Designing a nanobody against a Lachnospiraceae UPF0102 protein

The target is UPF0102 protein SAMN02910298_00493 from Lachnospiraceae: MNYRKQGNDFEQLAADYLKNNGMKILKQNFYCKMGEVDIVGKDGDYLVFVEVKYRKNKRTGSAVEAVNYNKKRKISRCADVYMMMNHVSSDTSVRFDVVAIEEGHLSHFKNAFEYIPIC

The starting nanobody, numbered sequentially along its chain: QVQLVETGGGLVQAGGSLRLSCAASGSTLSNYNMGWFRQAPGKEREFVATIFSFGSITYYADSVKGRFTISRDNGKNMVYLQMHSLKPEDTAIYYCAARRPSYSPTGKAEDYWGQGTQVTVSS

Modelled complex:
Amino acid sequence: MNYRKQGNDFEQLAADYLKNNGMKILKQNFYCKMGEVDIVGKDGDYLVFVEVKYRKNKRTGSAVEAVNYNKKRKISRCADVYMMMNHVSSDTSVRFDVVAIEEGHLSHFKNAFEYIPIC
Amino acid sequence: QVQLVETGGGLVQAGGSLRLSCAASGSTLSNYNMGWFRQAPGKEREFVATIFSFGSITYYADSVKGRFTISRDNGKNMVYLQMHSLKPEDTAIYYCAARRPSYSPTGKAEDYWGQGTQVTVSS
Repeated sequence: MNYRKQGNDFEQLAADYLKNNGMKILKQNFYCKMGEVDIVGKDGDYLVFVEVKYRKNKRTGSAVEAVNYNKKRKISRCADVYMMMNHVSSDTSVRFDVVAIEEGHLSHFKNAFEYIPIC
Repeated sequence: QVQLVETGGGLVQAGGSLRLSCAASGSTLSNYNMGWFRQAPGKEREFVATIFSFGSITYYADSVKGRFTISRDNGKNMVYLQMHSLKPEDTAIYYCAARRPSYSPTGKAEDYWGQGTQVTVSS
């Protein structure tokens, strides 16, 4: 099994779920030099940066609990890049979500973590 | 408060070069993400180039990649846009921006713009 193909399948499942629940998908797999954002979307007035996590089994705990500070910081920097490059106002309401996929269950955690400032 | 003043605009022939400067006052630029944007008459303001405070990482719009170079001199509190191989399509008012987002409910995003400098590229 191609691991990269399996990961893309879960990211697409998350994107389809979010879309079916009212999010407009703006970008999937946004890469920058500091890291990556799996999904960028719009949910009402919010610009949303989504991390998609997959876990094979529930013994390892919640995917929300696994998003560490360094990952949050990298996602925050990618958000800065996205907003600058796309001329998005810095006053835009922004949210960081997690979609966790665990053994056939998909959970969407809105506002799962806060932006990490540059300094 | 940060104040930004652009200079270096003017009239230039196609194929020519210009260097735009953005001087900041009121605060140091070292913690700001800096960028250049441009706006042609009747069009929306568009992204040109950015240089981020973290790692001095740069990004460019596809239309200027390979022709324009953004740089910063934190000691002089300056940001520059070196433009080469200019085309008539580059004609616009060029704006310098300094940005530091805040997504806190009580925080205030910092988004400062200069008044712009005109670049006109003739054939």

Every structure and binding outcome here is a computed prediction, not a laboratory measurement.

1. What do the binder swaps S to D at position 102 and Y to L at position 103 do to affinity? They sharply reduce predicted affinity, so the starting design remains the baseline. In CDR3, S102 only grazes target S90, while Y103 rests against target M83, V94 and Y115. The variant cannot be placed reliably, perhaps because the ring's support is lost with nothing to replace it.

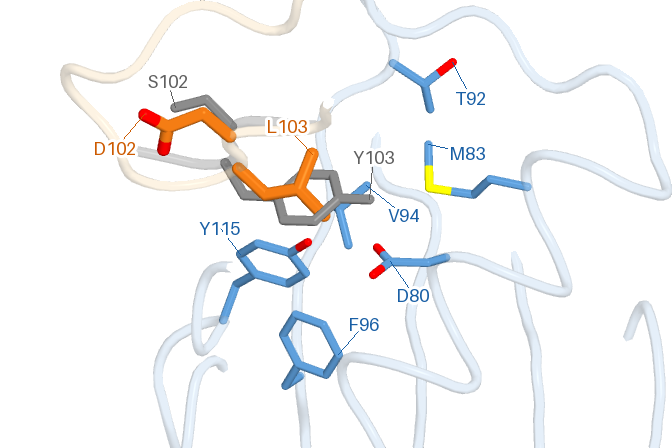
Swaps Y to L at position 103 and S to D at position 102, with old side chains gray, new ones orange, and target residues including M83, V94 and Y115 blue. In every panel, a dashed line is a polar contact in that particular model; the discussion ignores those that don't recur across predictions.

2. With F to M at position 52 and F to Y at position 54, is the complex more or less stable? Much more stable, by prediction, and this becomes the baseline. In CDR2, M52 keeps target D80 and V81 but leaves M84. Binder Y54 keeps target M34 and R77, adds I118 and hydrogen-bonds to the R77 backbone. The added hydroxyl or methionine's flexibility may improve the fit.

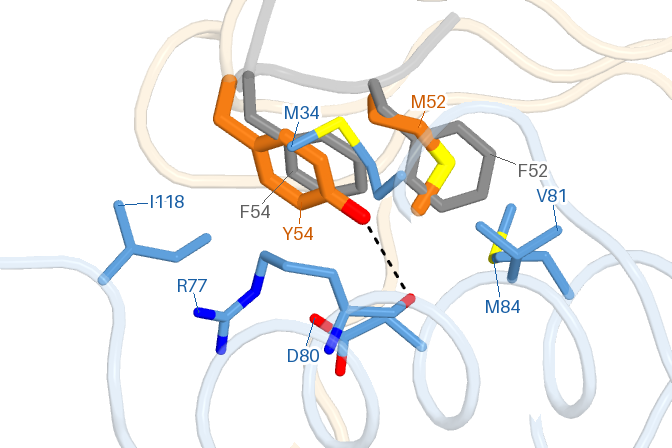
Swaps F to Y at position 54 and F to M at position 52, with target M34, R77, D80, V81 and I118.

3. Should we expect G to L at position 35 and R to Y at position 99 to improve the binder? No, expect a steep decline. Binder G35, in CDR1, skims target M84, while R99, in CDR3, lies against it and hydrogen-bonds to the target's V88 backbone. No dependable pose emerges, possibly through crowding or loss of that bond.

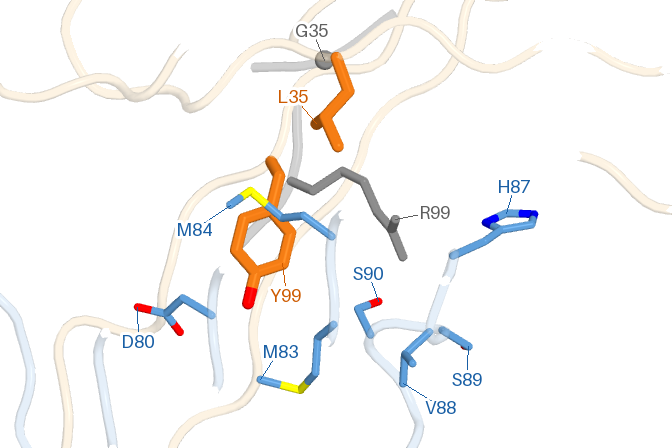
Swaps R to Y at position 99 and G to L at position 35, with target M84 and V88.

4. Is G to D at position 35 with R to W at position 99 an upgrade? No, a large predicted downgrade, again without a trustworthy pose. Aspartate may bury a charge near target M84, and rigid tryptophan may be unable to copy arginine's bond to target V88.

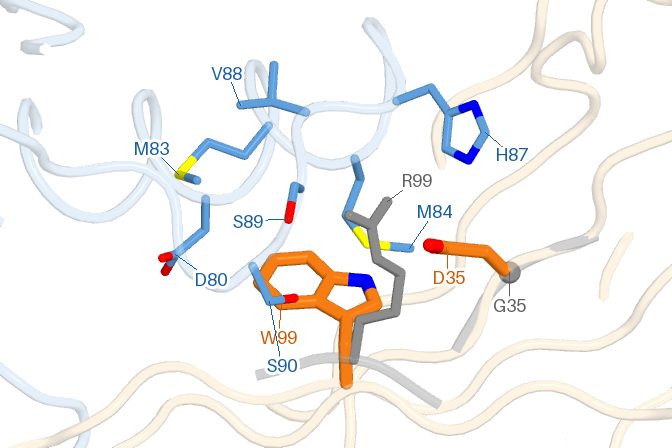
Swaps R to W at position 99 and G to D at position 35, laid onto the baseline pose with target M84 and V88.

5. How would you rate T to A at position 50, Y to L at position 54 and Y to F at position 59? Harmful to binding, the prediction says. In CDR2, A50 nearly loses target M84, and L54 loses target I118 and the R77 backbone bond. Binder F59 trades target C32 and M85 for M34 and loses its bond to the K33 backbone. Removing the tyrosine hydroxyls plausibly contributes.

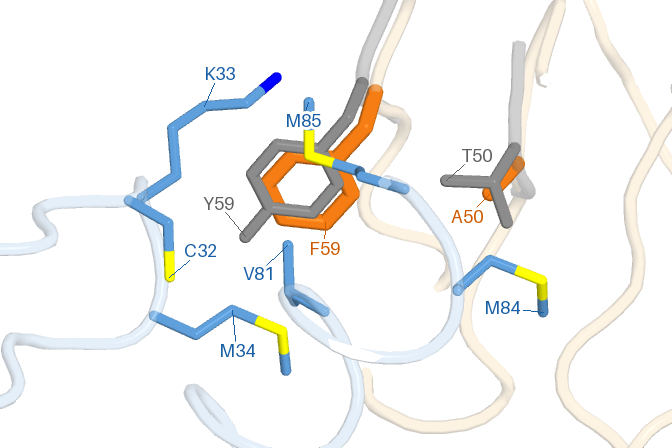
Swaps Y to F at position 59 and T to A at position 50, with target C32, K33, M84 and M85.

6. What do N to D at position 33 and I to S at position 57 do to affinity? They raise predicted affinity, giving a new baseline. In CDR1, D33 stays against target M84 but brings a like charge near target D80. In CDR2, S57 only brushes target K33, where isoleucine lay against K33 and M34. These contacts do not explain the gain.

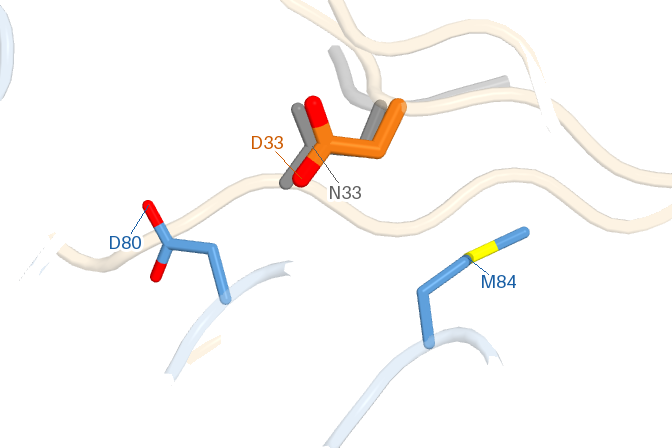
Swap N to D at position 33, with target D80 and M84.

7. Would Y to W at position 54, R to M at position 99 and P to H at position 101 make the complex more or less stable? Far less stable, as modelled. Binder W54 adds target V81, M99 loses target M83, and H101 in CDR3 exchanges target D80 and Y115 for M83 and S90. The pose shifts, perhaps reflecting the bulkier ring or the loss of proline's stiffness.

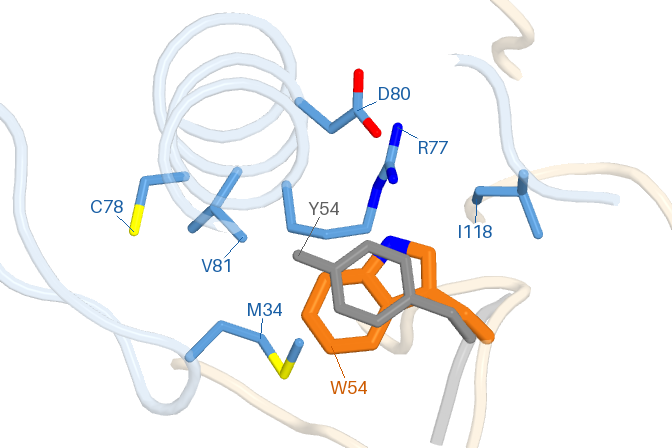
Swap Y to W at position 54, with target M34, R77, V81 and I118.

8. If we introduce D to W at position 33, R to H at position 99 and A to R at position 109, should the binder improve? No, expect a large decline. In the baseline, D33 and R99 both meet target M84, and CDR3's A109 meets target S90. The variant finds no convincing placement, so crowding by the larger side chains is only a guess.

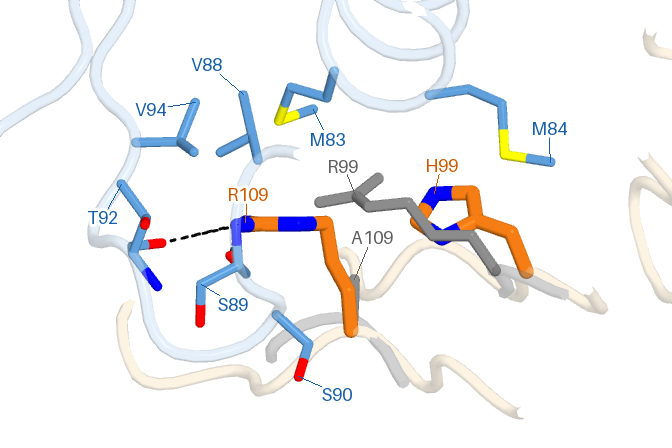
Swaps A to R at position 109 and R to H at position 99, with target M83, M84 and S90.

9. Are S to M at position 102, Y to R at position 103 and D to L at position 111 an upgrade? Yes, a predicted upgrade, and these CDR3 swaps join the baseline. Binder M102 settles against target V94 and Y115, while R103 only grazes target P117, as the tyrosine does by this stage. Binder L111 gives up a hydrogen bond to target S90 and leans on H87. Added nonpolar packing may explain the gain.

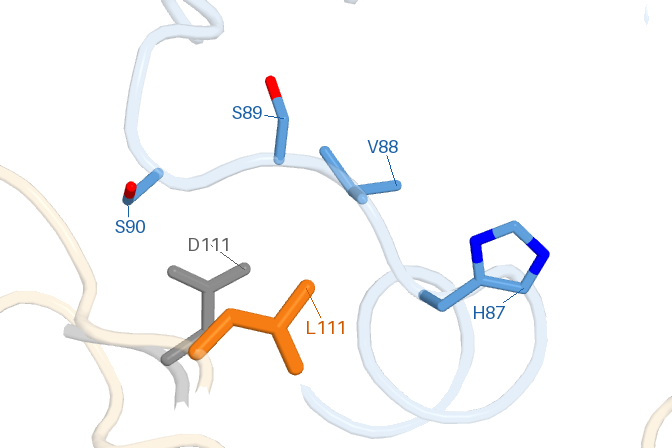
Swap D to L at position 111, with target H87 and S90.

10. How do D to I at position 33 and L to W at position 111 rate? Very harmful to predicted binding. Binder I33 adds target D80, and W111 adds target M84, S90 and a hydrogen bond to the V88 backbone. Meanwhile, binder F37, M52 and P101 lose target M85, M84 and D80, respectively. The new side chains may gain contact at their neighbours' expense.

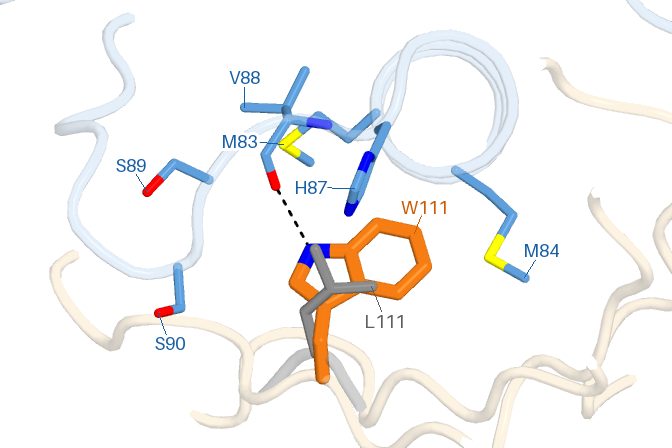
Swap L to W at position 111, with target M84, H87, V88 and S90.

11. What happens to affinity with M to W at position 52, S to A at position 104 and K to L at position 108? It is predicted to fall steeply, and no reliable pose remains. CDR3's S104 and K108 scarcely reach the target, whereas M52 fits against the helical target residues D80, V81 and M84. Tryptophan may be too large there.

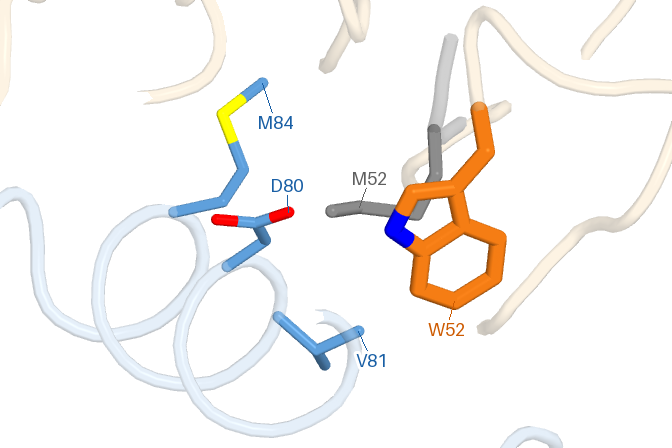
Swap M to W at position 52, with target D80, V81 and M84.

12. If M to F at position 52 and Y to F at position 59 go in, is the complex more or less stable? Much less stable, by prediction. Binder F52 loses target M84. Binder F59 retains target V81 but loses C32, K33 and the backbone hydrogen bond. This again suggests that the hydroxyl matters, though neither swap is tested alone.

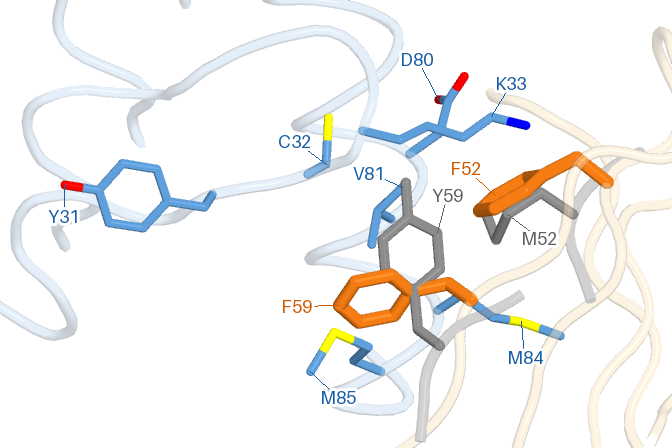
Swaps Y to F at position 59 and M to F at position 52, with target C32, K33, V81 and M84.

13. Should A to S at position 109 and L to F at position 111 improve the binder? No, expect no meaningful change, and the baseline stays. Like alanine, S109 hardly reaches target S90. Binder F111 keeps target H87 and adds M84, while binder R99 exchanges its bond to target V88 for a salt bridge with D80. Gains and losses may cancel.

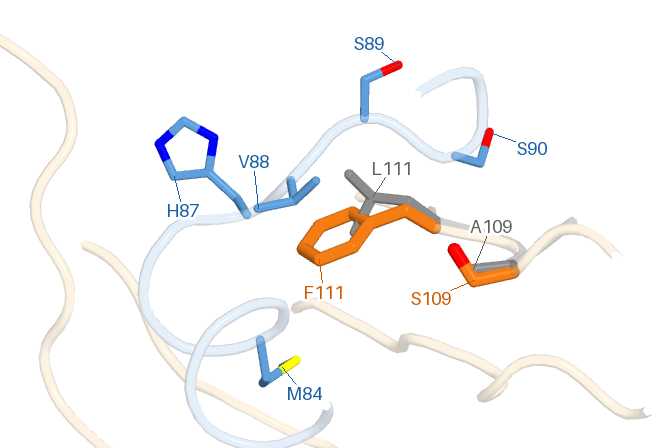
Swaps L to F at position 111 and A to S at position 109, with target M84, H87 and S90.

14. Are Y to N at position 59, P to L at position 101 and R to T at position 103 an upgrade? No, a major predicted downgrade. Binder N59 loses the bond to target K33 and merely skims V81 and M85. Binder L101 moves from target D80 to I118, and T103 remains peripheral. Asparagine is polar but probably too short to replace tyrosine.

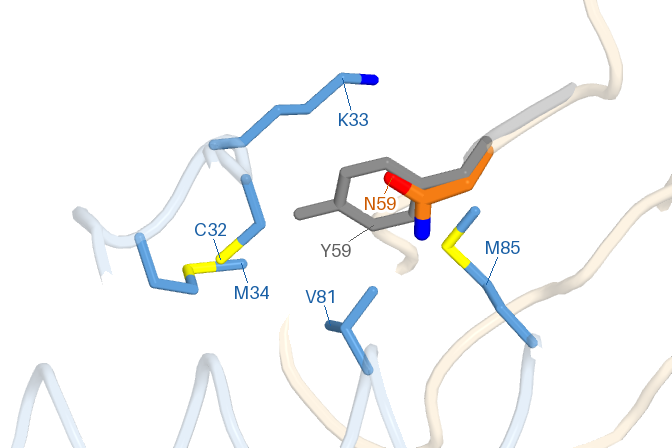
Swap Y to N at position 59, with target C32, K33, V81 and M85.

15. How would you rate Y to H at position 54, S to R at position 57 and R to E at position 99? Strongly harmful to modelled binding. Binder H54 loses target M34, which R57 picks up. Binder E99 still meets target M83 and M84 but loses the V88 backbone bond, plausibly because a carboxylate cannot donate hydrogen bonds as arginine does.

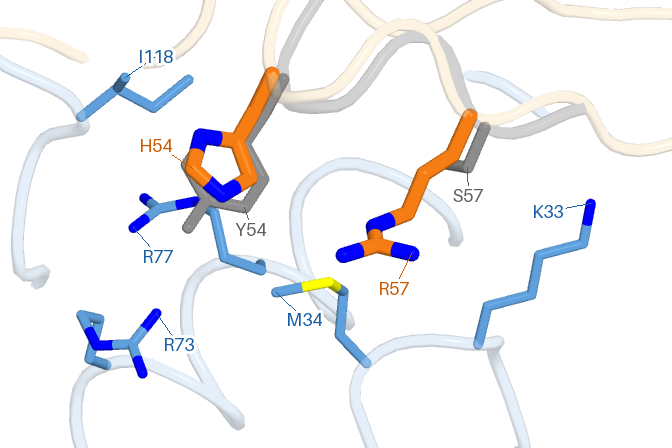
Swaps Y to H at position 54 and S to R at position 57, with target K33, M34, R77 and I118.

The best overall is design 9, predicted to bind far better than the start, with a confidently modelled interface: QVQLVETGGGLVQAGGSLRLSCAASGSTLSNYDMGWFRQAPGKEREFVATIMSYGSSTYYADSVKGRFTISRDNGKNMVYLQMHSLKPEDTAIYYCAARRPMRSPTGKAELYWGQGTQVTVSS

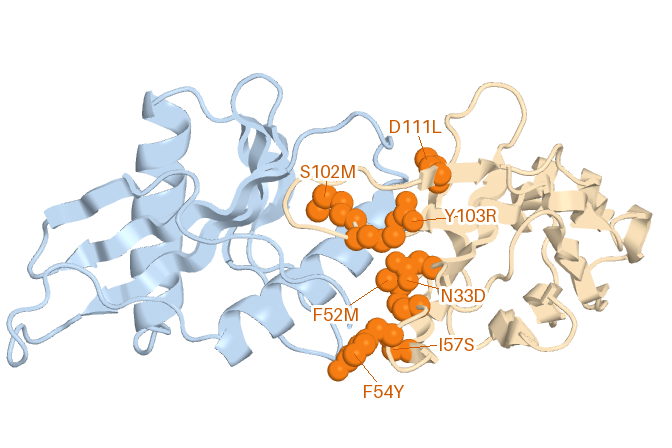
The final complex, with the target pale blue, the binder pale orange and side chains that differ from the start as orange spheres.

The predictions favor a binder that covers the target's helical stretch from D80 to M85, especially M84. In CDR2, they favor flexible M52 against that helix, Y54 against target M34, R77 and I118, and Y59 with its hydroxyl available to the target's K33 backbone. In CDR3, they favor R99 for packing and hydrogen bonding to target V88, P101 against target D80, and nonpolar M102 against target V94 and Y115. Leucine or phenylalanine at position 111 suits target H87, while framework F37, F47 and W113 cover target M85 and H87 between them. Binder D33 and S57 are favored together, for unclear reasons.

The predictions argue against replacing binder Y54, Y59 or R99, enlarging G35, or putting tryptophan at positions 33, 52 or 111. Because every design combines swaps, these preferences for single positions remain inferences.